# Nanobody mutations against a Bradyrhizobium sigma-70 region 4 protein

The starting design is a nanobody that lies along a helix of its target, an RNA polymerase sigma-70 region 4 domain-containing protein from Bradyrhizobium canariense. Every structure and binding effect here comes from computational prediction, with nothing measured.

Target: MSERNQNILKRRRTGESFGAIGKSLGISAPRVRQIVEREQARQQRAAELVQAAALPEQPNILHLPPRLRAMMARACDKQDFKPQDILDLHYTPAMFMTRLPGFCRRDWRDLDAWLRAAGLSLERPLGTASWQRGRSCLDGLEDTKQRNPESAGSFRRHIG

Starting nanobody: QVQLQESGGGLVQAGGSLRLSCAASGRTSSIGIVGWFRKAPGKEREFVAAIMLKDDGAYYADSVKGRFAFSRDNAKNTVYLQMNSLKPEDTAVYYCVALASDSDDYSSIFYKAYWGQGTQVTVSS

The two are predicted to dock like this:
């Protein structure tokens, strides 16, 4: 799989059309385009992660997935929000779901981990089981069922 | 935990080639991404390249694209950066960094980044 995908990317970079690549591999041109777009996004994400690792140990917004970062920037009404800004929203779990379209259990897990790196936490809300019932993400990526250590429960407003 | 040792730097004339090594030791099975940065005097640290070890997907900064290429030796837990057609502006200390988790889990980056100490690359004109 990955060898084929890397070969597809190489052929694409040398100017070969999606159609020509698809004919040689027995797959449609739209399928080839989909593969190219996914591989380019993966490569760019690896670059983003390495660049984020070069940043100070304090959490910064580049440590968040881009979609989650955009949601939090809108919620906080600032592009360079900090972990404390999230807690200062005073959002309940329900408010995350109702005010942030598409907010899901993976987003909660990633946001909580980001806050924990700053010594803050969404964990230990009243009713700790409530976040286990949050929406799963619908993006279709590797969402292995049966892996939900992150709870979708209520959260505290600051360091608990 | 994980220790990284860079090697392969040195002095080379413009147009020449060098191959940098980033050798990992310790709990290396958890490493999912390896990247390179460089720092030149009077300039800010610059991203160079990154590779996802699961499937060899790689990304290169525009300034090095087409000239630099990853390879690796899994038996030695070593990632190589082949640097061809070197230019004086490539002169810098090169640092490798390893991220200890799968590349699509942003939460792991906060706790498991490991850095090498750097290797000098000098390209004379």
């Amino acid at each position: 799989m990955s060898e084929r995908n890397q070969n597809i990317l190489k052929r694409r970079r040398t100017g070969e059309s999606f159609g020509a690549i698809g004919k040689s591999l027995g797959i449609s041109a739209p399928r080839v385009r989909q593969i190219v777009e996914r591989e380019q996004a993966r490569q760019q994400r690896a670059a983003e992660l390495v660049q984020a690792a070069a940043l100070p140990e304090q959490p910064n917004i580049l440590h968040l997935p881009p979609r989650l970062r955009a949601m939090m920037a809108r919620a906080c009404d600032k592009q360079d929000f900090k972990p404390q800004d999230i807690l200062d929203l005073h959002y309940t779990p329900a408010m995350f779901m109702t005010r942030l379209p598409g907010f899901c259990r993976r987003d909660w897990r990633d946001l909580d981990a980001w806050l924990r790196a700053a010594g803050l936490s969404l964990e230990r809300p009243l009713g700790t089981a409530s976040w286990q019932r949050g929406r799963s993400c619908l993006d279709g990526l590797e969402d292995t069922k049966q892996r939900n250590p992150e709870s979708a429960g209520s959260f505290r407003r600051h360091i608990g | 935990q994980v220790q990284l040792q860079e090697s392969g730097g040195g002095l080379v004339q413009a147009g020449g080639s060098l191959r940098l090594s980033c050798a990992a030791s310790g709990r290396t099975s958890s490493i999912g991404i390896v990247g390179w940065f460089r720092k030149a005097p009077g300039k800010e640290r610059e991203f160079v390249a990154a590779i996802m070890l699961k499937d060899d997907g790689a990304y290169y900064a525009d300034s090095v694209k087409g000239r630099f290429a990853f390879s690796r030796d899994n038996a030695k837990n070593t990632v190589y950066l082949q640097m061809n057609s070197l230019k004086p502006e490539d002169t810098a200390v090169y640092y490798c960094v390893a991220l200890a988790s799968d590349s699509d889990d942003y939460s792991s980056i906060f706790y498991k980044a490991y850095w090498g100490q750097g290797t000098q690359v000098t390209v004379s004109s």

Numbering runs sequentially along each chain, without an antibody scheme. The nanobody's CDR2 meets target R42 through A47, while framework F37, F47 and W115 cover the target stretch from A47 to A54. CDR3 spreads over target L49, the loop around H63 and the helix bearing W114. Each step mutates the running best, which stays unchanged unless a variant improves on it.

## Step 1: G57D, F110N, Y111N

Binder F110 packs against target H63, A113, W114 and A117. G57 only brushes target Q6 and Q43, and Y111 target A113 and R116. Predicted binding is weaker, with no reliable pose. Losing aromatic surface may contribute, but the mutations cannot be separated.

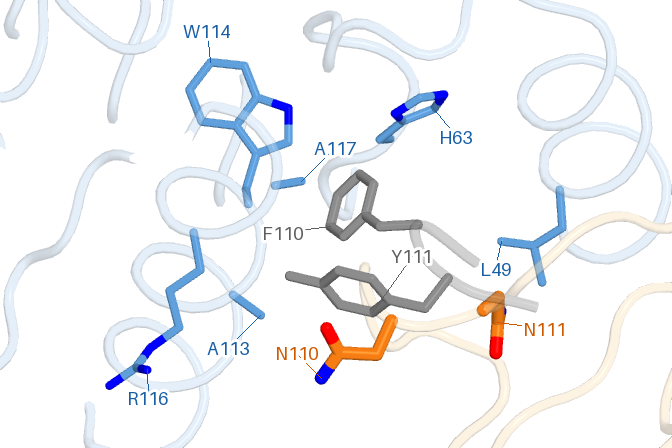
F110N and Y111N overlaid on the earlier pose near target H63, A113 and W114, with old side chains gray, new ones orange and target residues blue. In every panel, a dashed line is a polar contact in that particular model; some don't hold up in repeat predictions, and the text doesn't count them.

## Step 2: G35R

In CDR1, G35 grazes target V50. The calculation disfavors arginine and settles on no clear pose. A long, charged side chain probably fits poorly against this nonpolar spot.

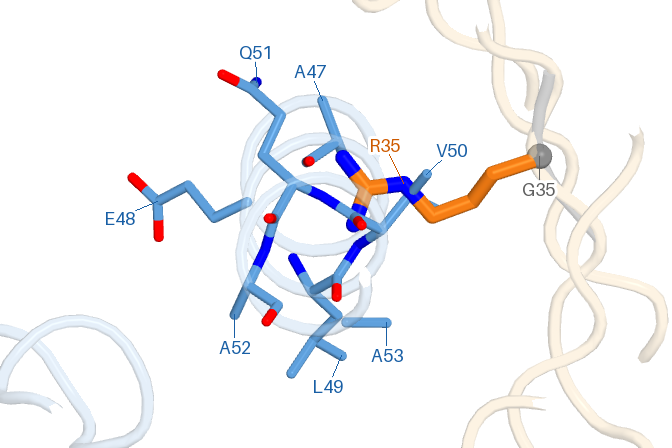
G35R overlaid on the earlier pose beside target A47 through A53.

## Step 3: I33L, D55Y, L99N, D104Y

Binder I33 rests on target A46 and L49, and L99 on L49 and V50. D55 forms a salt bridge with target R42, while D104 skims target R45. The set is predicted to diminish binding and leaves the pose uncertain. Removing a charge pair and making a nonpolar contact polar are both plausible costs.

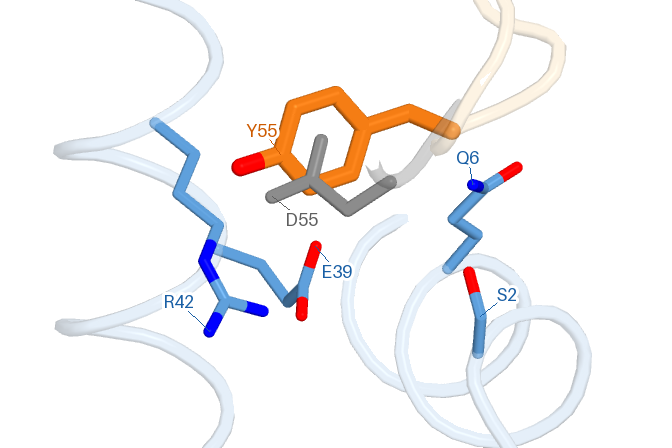
D55Y with target S2, Q6, E39 and R42.

## Step 4: I33D, D55L, Y106W, Y111F

Alongside the contacts of binder I33, D55 and Y111 described above, Y106 lies against target R45, L49 and L64 through P66, and hydrogen-bonds to E48. The combination is computed to be unfavorable. No dependable pose emerges, though aspartate beside the target's nonpolar A46 and L49 is one suspect.

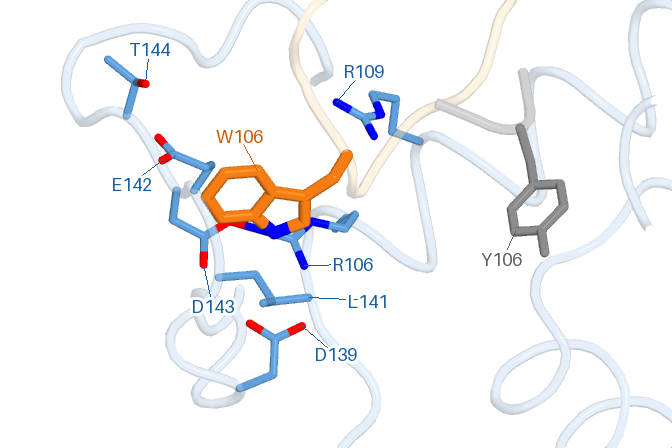
Y106W overlaid on the earlier pose near target R106, R109 and L141.

## Step 5: G35K, D55P, Y106R, I109L

Binder G35 sits by target V50, D55 by R42 and Y106 by R45, while I109 contacts target L49, A53 and H63. Predicted binding is weaker, and the placement is unresolved. Adding positive charge near an arginine-bearing helix may be part of the cost.

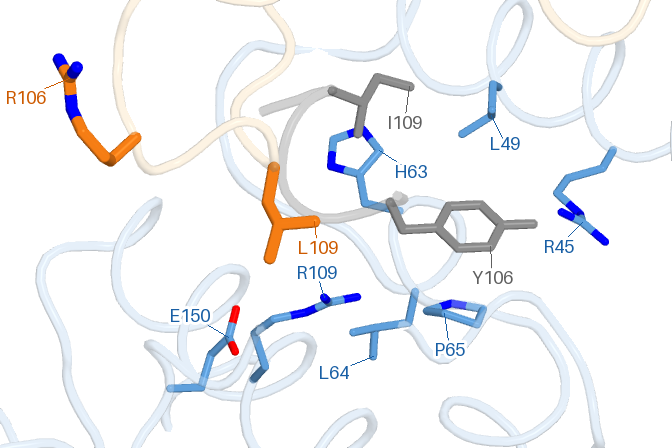
Y106R and I109L overlaid on the earlier pose near target R45, L49 and H63.

## Step 6: G35L, D55Q, G57L, Y106F

The two binder glycines touch the target only lightly, whereas D55 pairs with target R42 and Y106 hydrogen-bonds to target E48. Predicted binding is about the same. Without a trustworthy pose, this says little about which contacts are dispensable.

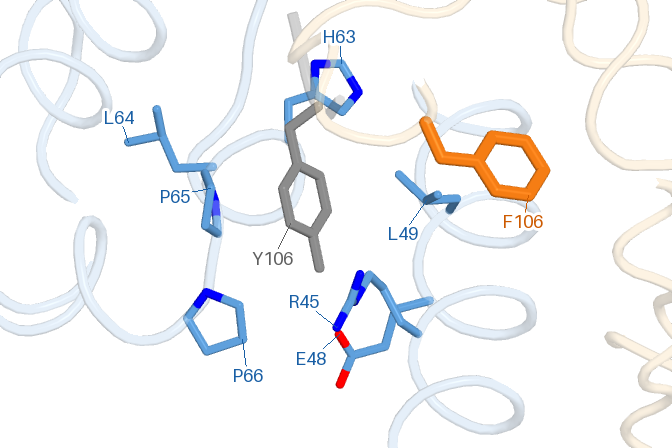
Y106F overlaid on the earlier pose near target R45, E48, L49 and P65.

## Step 7: D56S

In CDR2, D56 just reaches target Q6. Serine leaves predicted binding essentially unchanged. It makes the same faint contact, suggesting that this peripheral charge matters little.

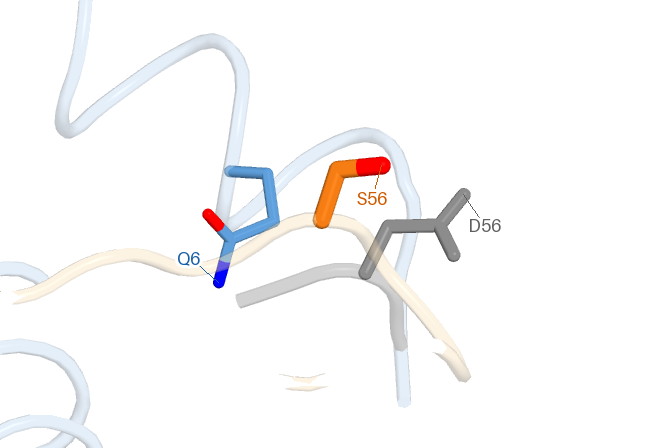
D56S beside target Q6.

## Step 8: G35A

Binder G35 has no side chain to offer target V50, which it grazes. Alanine is favored by the calculation, and this variant becomes the running best. Its methyl group packs against V50, plausibly filling a small gap where larger residues gave no clear pose. The nanobody also shifts, and its D55 and D105 lose like-charge approaches to target E39 and D110, which may help.

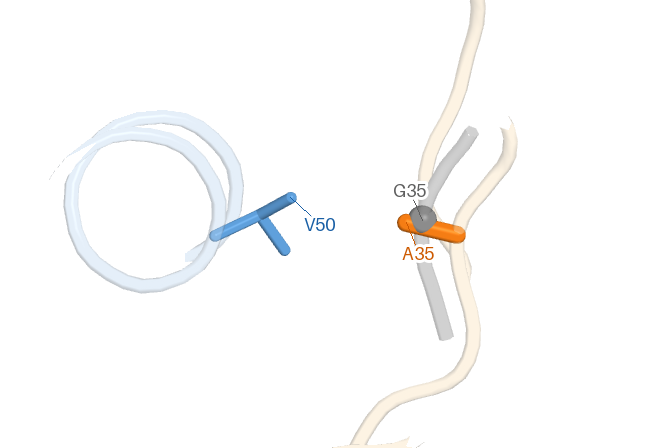
G35A beside target V50.

## Step 9: D55S, Y59H, A113I

Binder D55 now contacts target S2 as well as R42, Y59 lies on target Q43 and A47, and the binder's A113 brushes target A53. Predicted binding is far weaker, with no convincing pose. Disturbing two CDR2 contacts together could explain it, although the bulkier I113 may contribute.

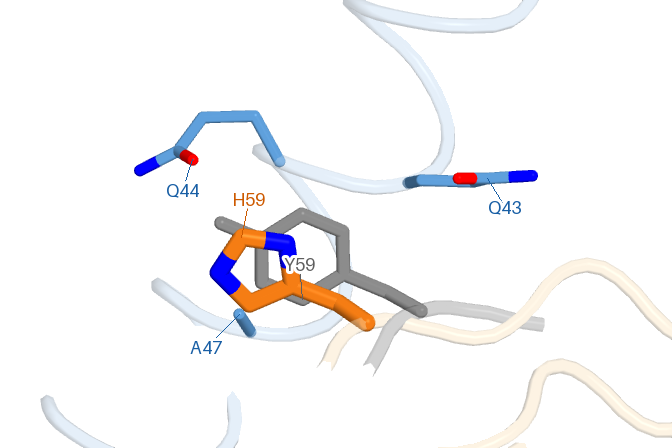
Y59H with target Q43, Q44 and A47.

## Step 10: A35G, S107L, I109P

Binder A35 packs on target V50, S107 has no consistent contact, and I109 meets target H63, P65 and D110. The set is predicted to boost binding greatly and becomes the running best, with glycine restored at 35.

In a shifted pose, L107 lies against target R42, R45, A46 and L49, while P109 retains H63. Leucine suits this patch because the arginines' hydrocarbon stems extend its nonpolar surface. Proline may stiffen CDR3, but this step cannot divide the credit.

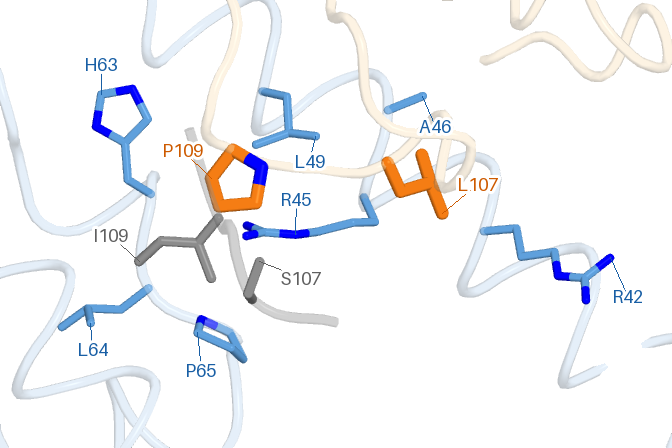
S107L and I109P with target R42, R45, A46, L49 and H63.

## Step 11: F110G

Of its original partners, binder F110 now packs only against target A113. Removing the ring is computed to be roughly neutral, and the mutation is not kept. Binder P109 gains target L64 and D110, and L107 makes a backbone hydrogen bond with target R45, perhaps offsetting the loss.

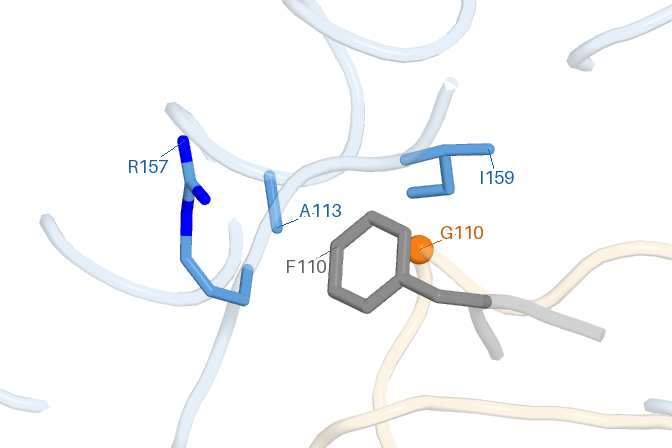
F110G with target A113, R157 and I159.

## Step 12: Y111L

Binder Y111 now packs against target L49, A53 and H63, hydrogen-bonding to H63 and to the backbone of the other two. The calculation disfavors leucine. It makes no persistent contact, so in this pose the tyrosine's reach and hydrogen bonding appear useful.

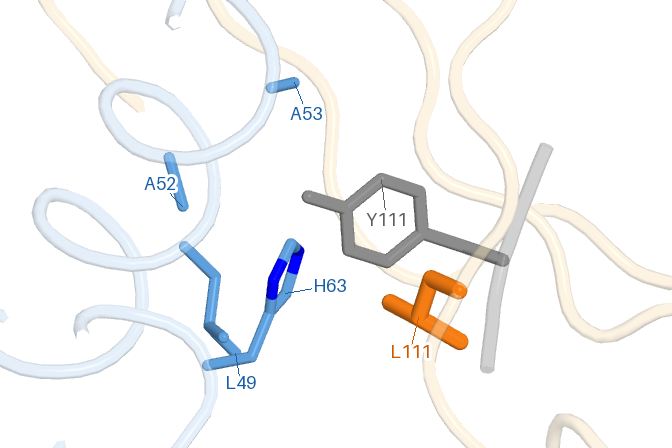
Y111L with target L49, A52, A53 and H63.

## Step 13: I33L

Binder I33 rests against target A46. Its isomer leucine is predicted to diminish binding. L33 keeps A46 and adds target L49, so the contacts do not explain the loss.

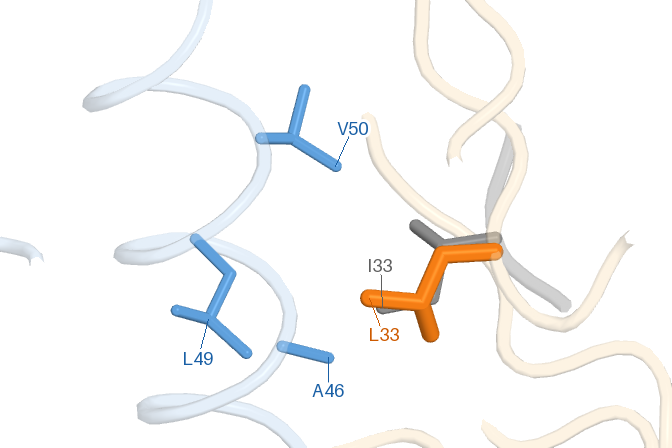
I33L with target A46, L49 and V50.

## Step 14: M52I, L107S, Y111L

Binder M52 covers target R42, Q43 and A46, L107 occupies the neighboring patch, and Y111 bonds around target H63. Predicted binding is about level with the running best. The pose shifts: I52 keeps target R42 and A46, S107 drifts toward target R109 and D110, and L111 finds target A117. This rearrangement may compensate for the abandoned contacts.

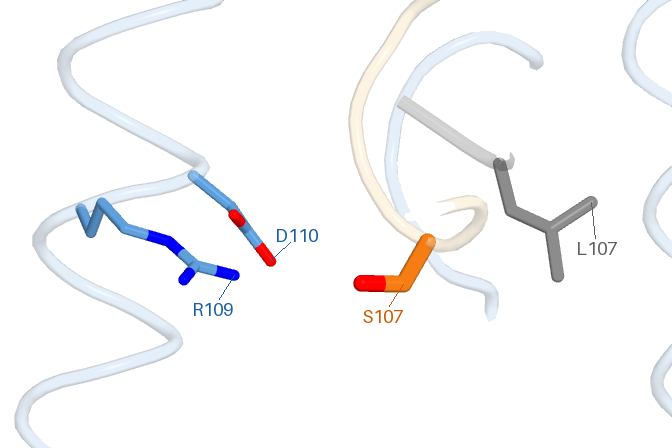
L107S near target R109 and D110, with the old binder overlaid on the new pose.

## Step 15: D56V, L99Y, L107S, Y111R

Binder D56 skims target Q6, while L99, L107 and Y111 all converge on target L49. The set is computed to be strongly unfavorable, and no firm pose results. Rebuilding so much of the cover around L49 is a likely cause.

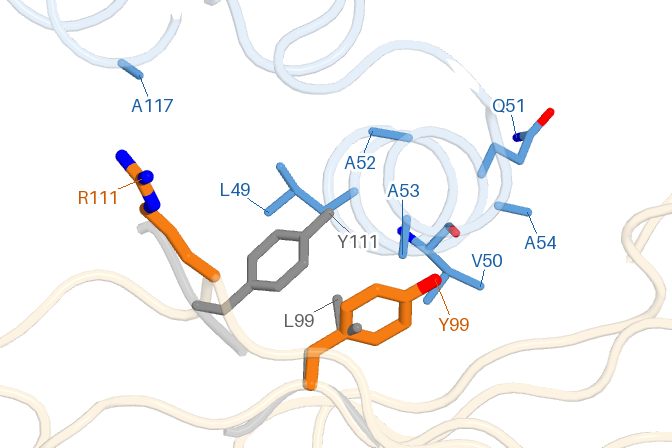
L99Y and Y111R overlaid on the earlier pose near target L49, V50 and A53.

## Step 16: M52I, D104G, Y106E, F110G

Binder M52 lies on target R42, Q43 and A46, and F110 on target A113. Y106 now only grazes target R42, and D104 has no lasting partner. Predicted binding is stronger, and all four mutations pass into the running best.

E106 forms a salt bridge with target R42, I52 holds R42 and A46, and binder P109 gains target L64 and D110. Neither glycine packs firmly. The new charge pair is an attractive explanation, and F110G alone was neutral, but no variant isolates Y106E.

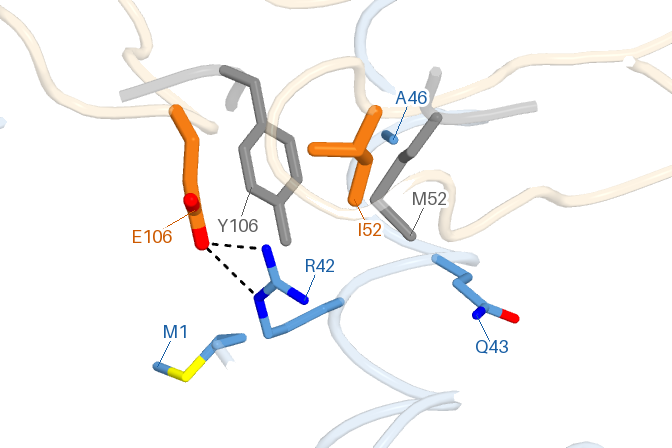
M52I and Y106E with target M1, R42, Q43 and A46.

## Step 17: L107S

Binder L107 still spans target R42, R45, A46 and L49. Serine is disfavored by the calculation. It merely brushes R45 and L49, supporting the inference that leucine's nonpolar bulk matters in this pose. Step 14 tolerated serine, but with other mutations and a different pose.

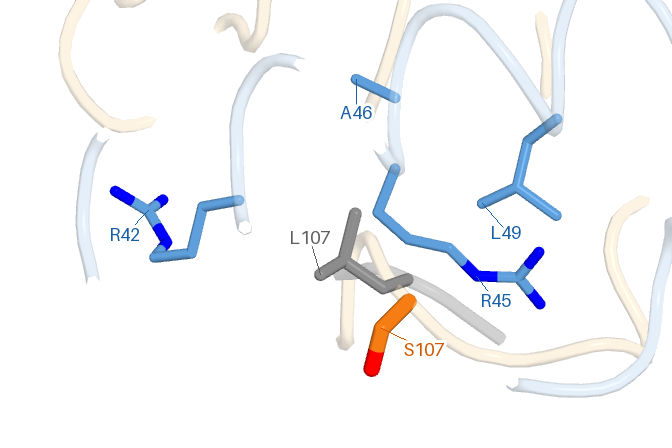
L107S with target R42, R45, A46 and L49.

## Step 18: K54R, D56G, Y111L

Binder K54 and D56 lightly touch target M1 and Q6, respectively, and Y111 now packs only on target L49. Predicted binding barely changes. R54 approaches the like-charged target R42, G56 loses contact, and L111 keeps L49. Leucine may be tolerated here because the tyrosine had already lost the hydrogen bonds it made before step 12.

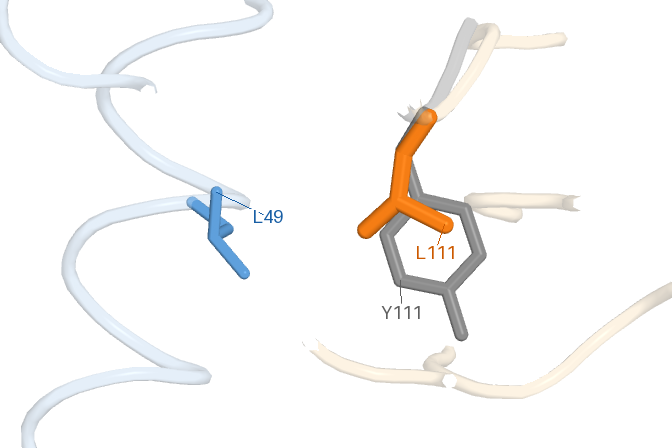
Y111L beside target L49.

## The overall best design

The best design comes from step 16 and carries M52I, D104G, Y106E, S107L, I109P and F110G. Its predicted binding is far stronger than the start's, with a confidently modelled interface.

Final nanobody: QVQLQESGGGLVQAGGSLRLSCAASGRTSSIGIVGWFRKAPGKEREFVAAIILKDDGAYYADSVKGRFAFSRDNAKNTVYLQMNSLKPEDTAVYYCVALASDSGDELSPGYKAYWGQGTQVTVSS

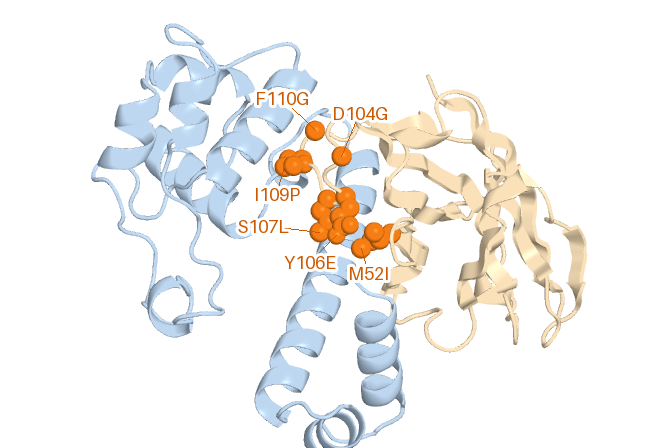
The final complex, with the target pale blue, the binder pale orange and side chains that differ from the start as orange spheres.

## What this target wants

The predictions favor nonpolar coverage of the target helix from R42 to A54. Leucine at binder 107, against target R42, R45, A46 and L49, has direct support, as does isoleucine over leucine at 33. Binder I52, Y59, L99 and framework F37, F47 and W115 complete the cover, though none is tested alone. Binder P109 extends it to target H63 and L64.

Acidic side chains at binder 55 and 106 suit target R42 in the modelled complex, although their evidence comes from combined mutations. Position 111 favors tyrosine where it can hydrogen-bond around target H63. Position 35 is best kept to glycine or alanine, while 56 and, in the later pose, 110 tolerate smaller residues.

The calculations argue against long, charged residues beside target V50 and against trading the nonpolar cover of target L49 for polar groups. Because the modelled CDR3 contacts move between designs, a substitution needs rechecking whenever the pose changes.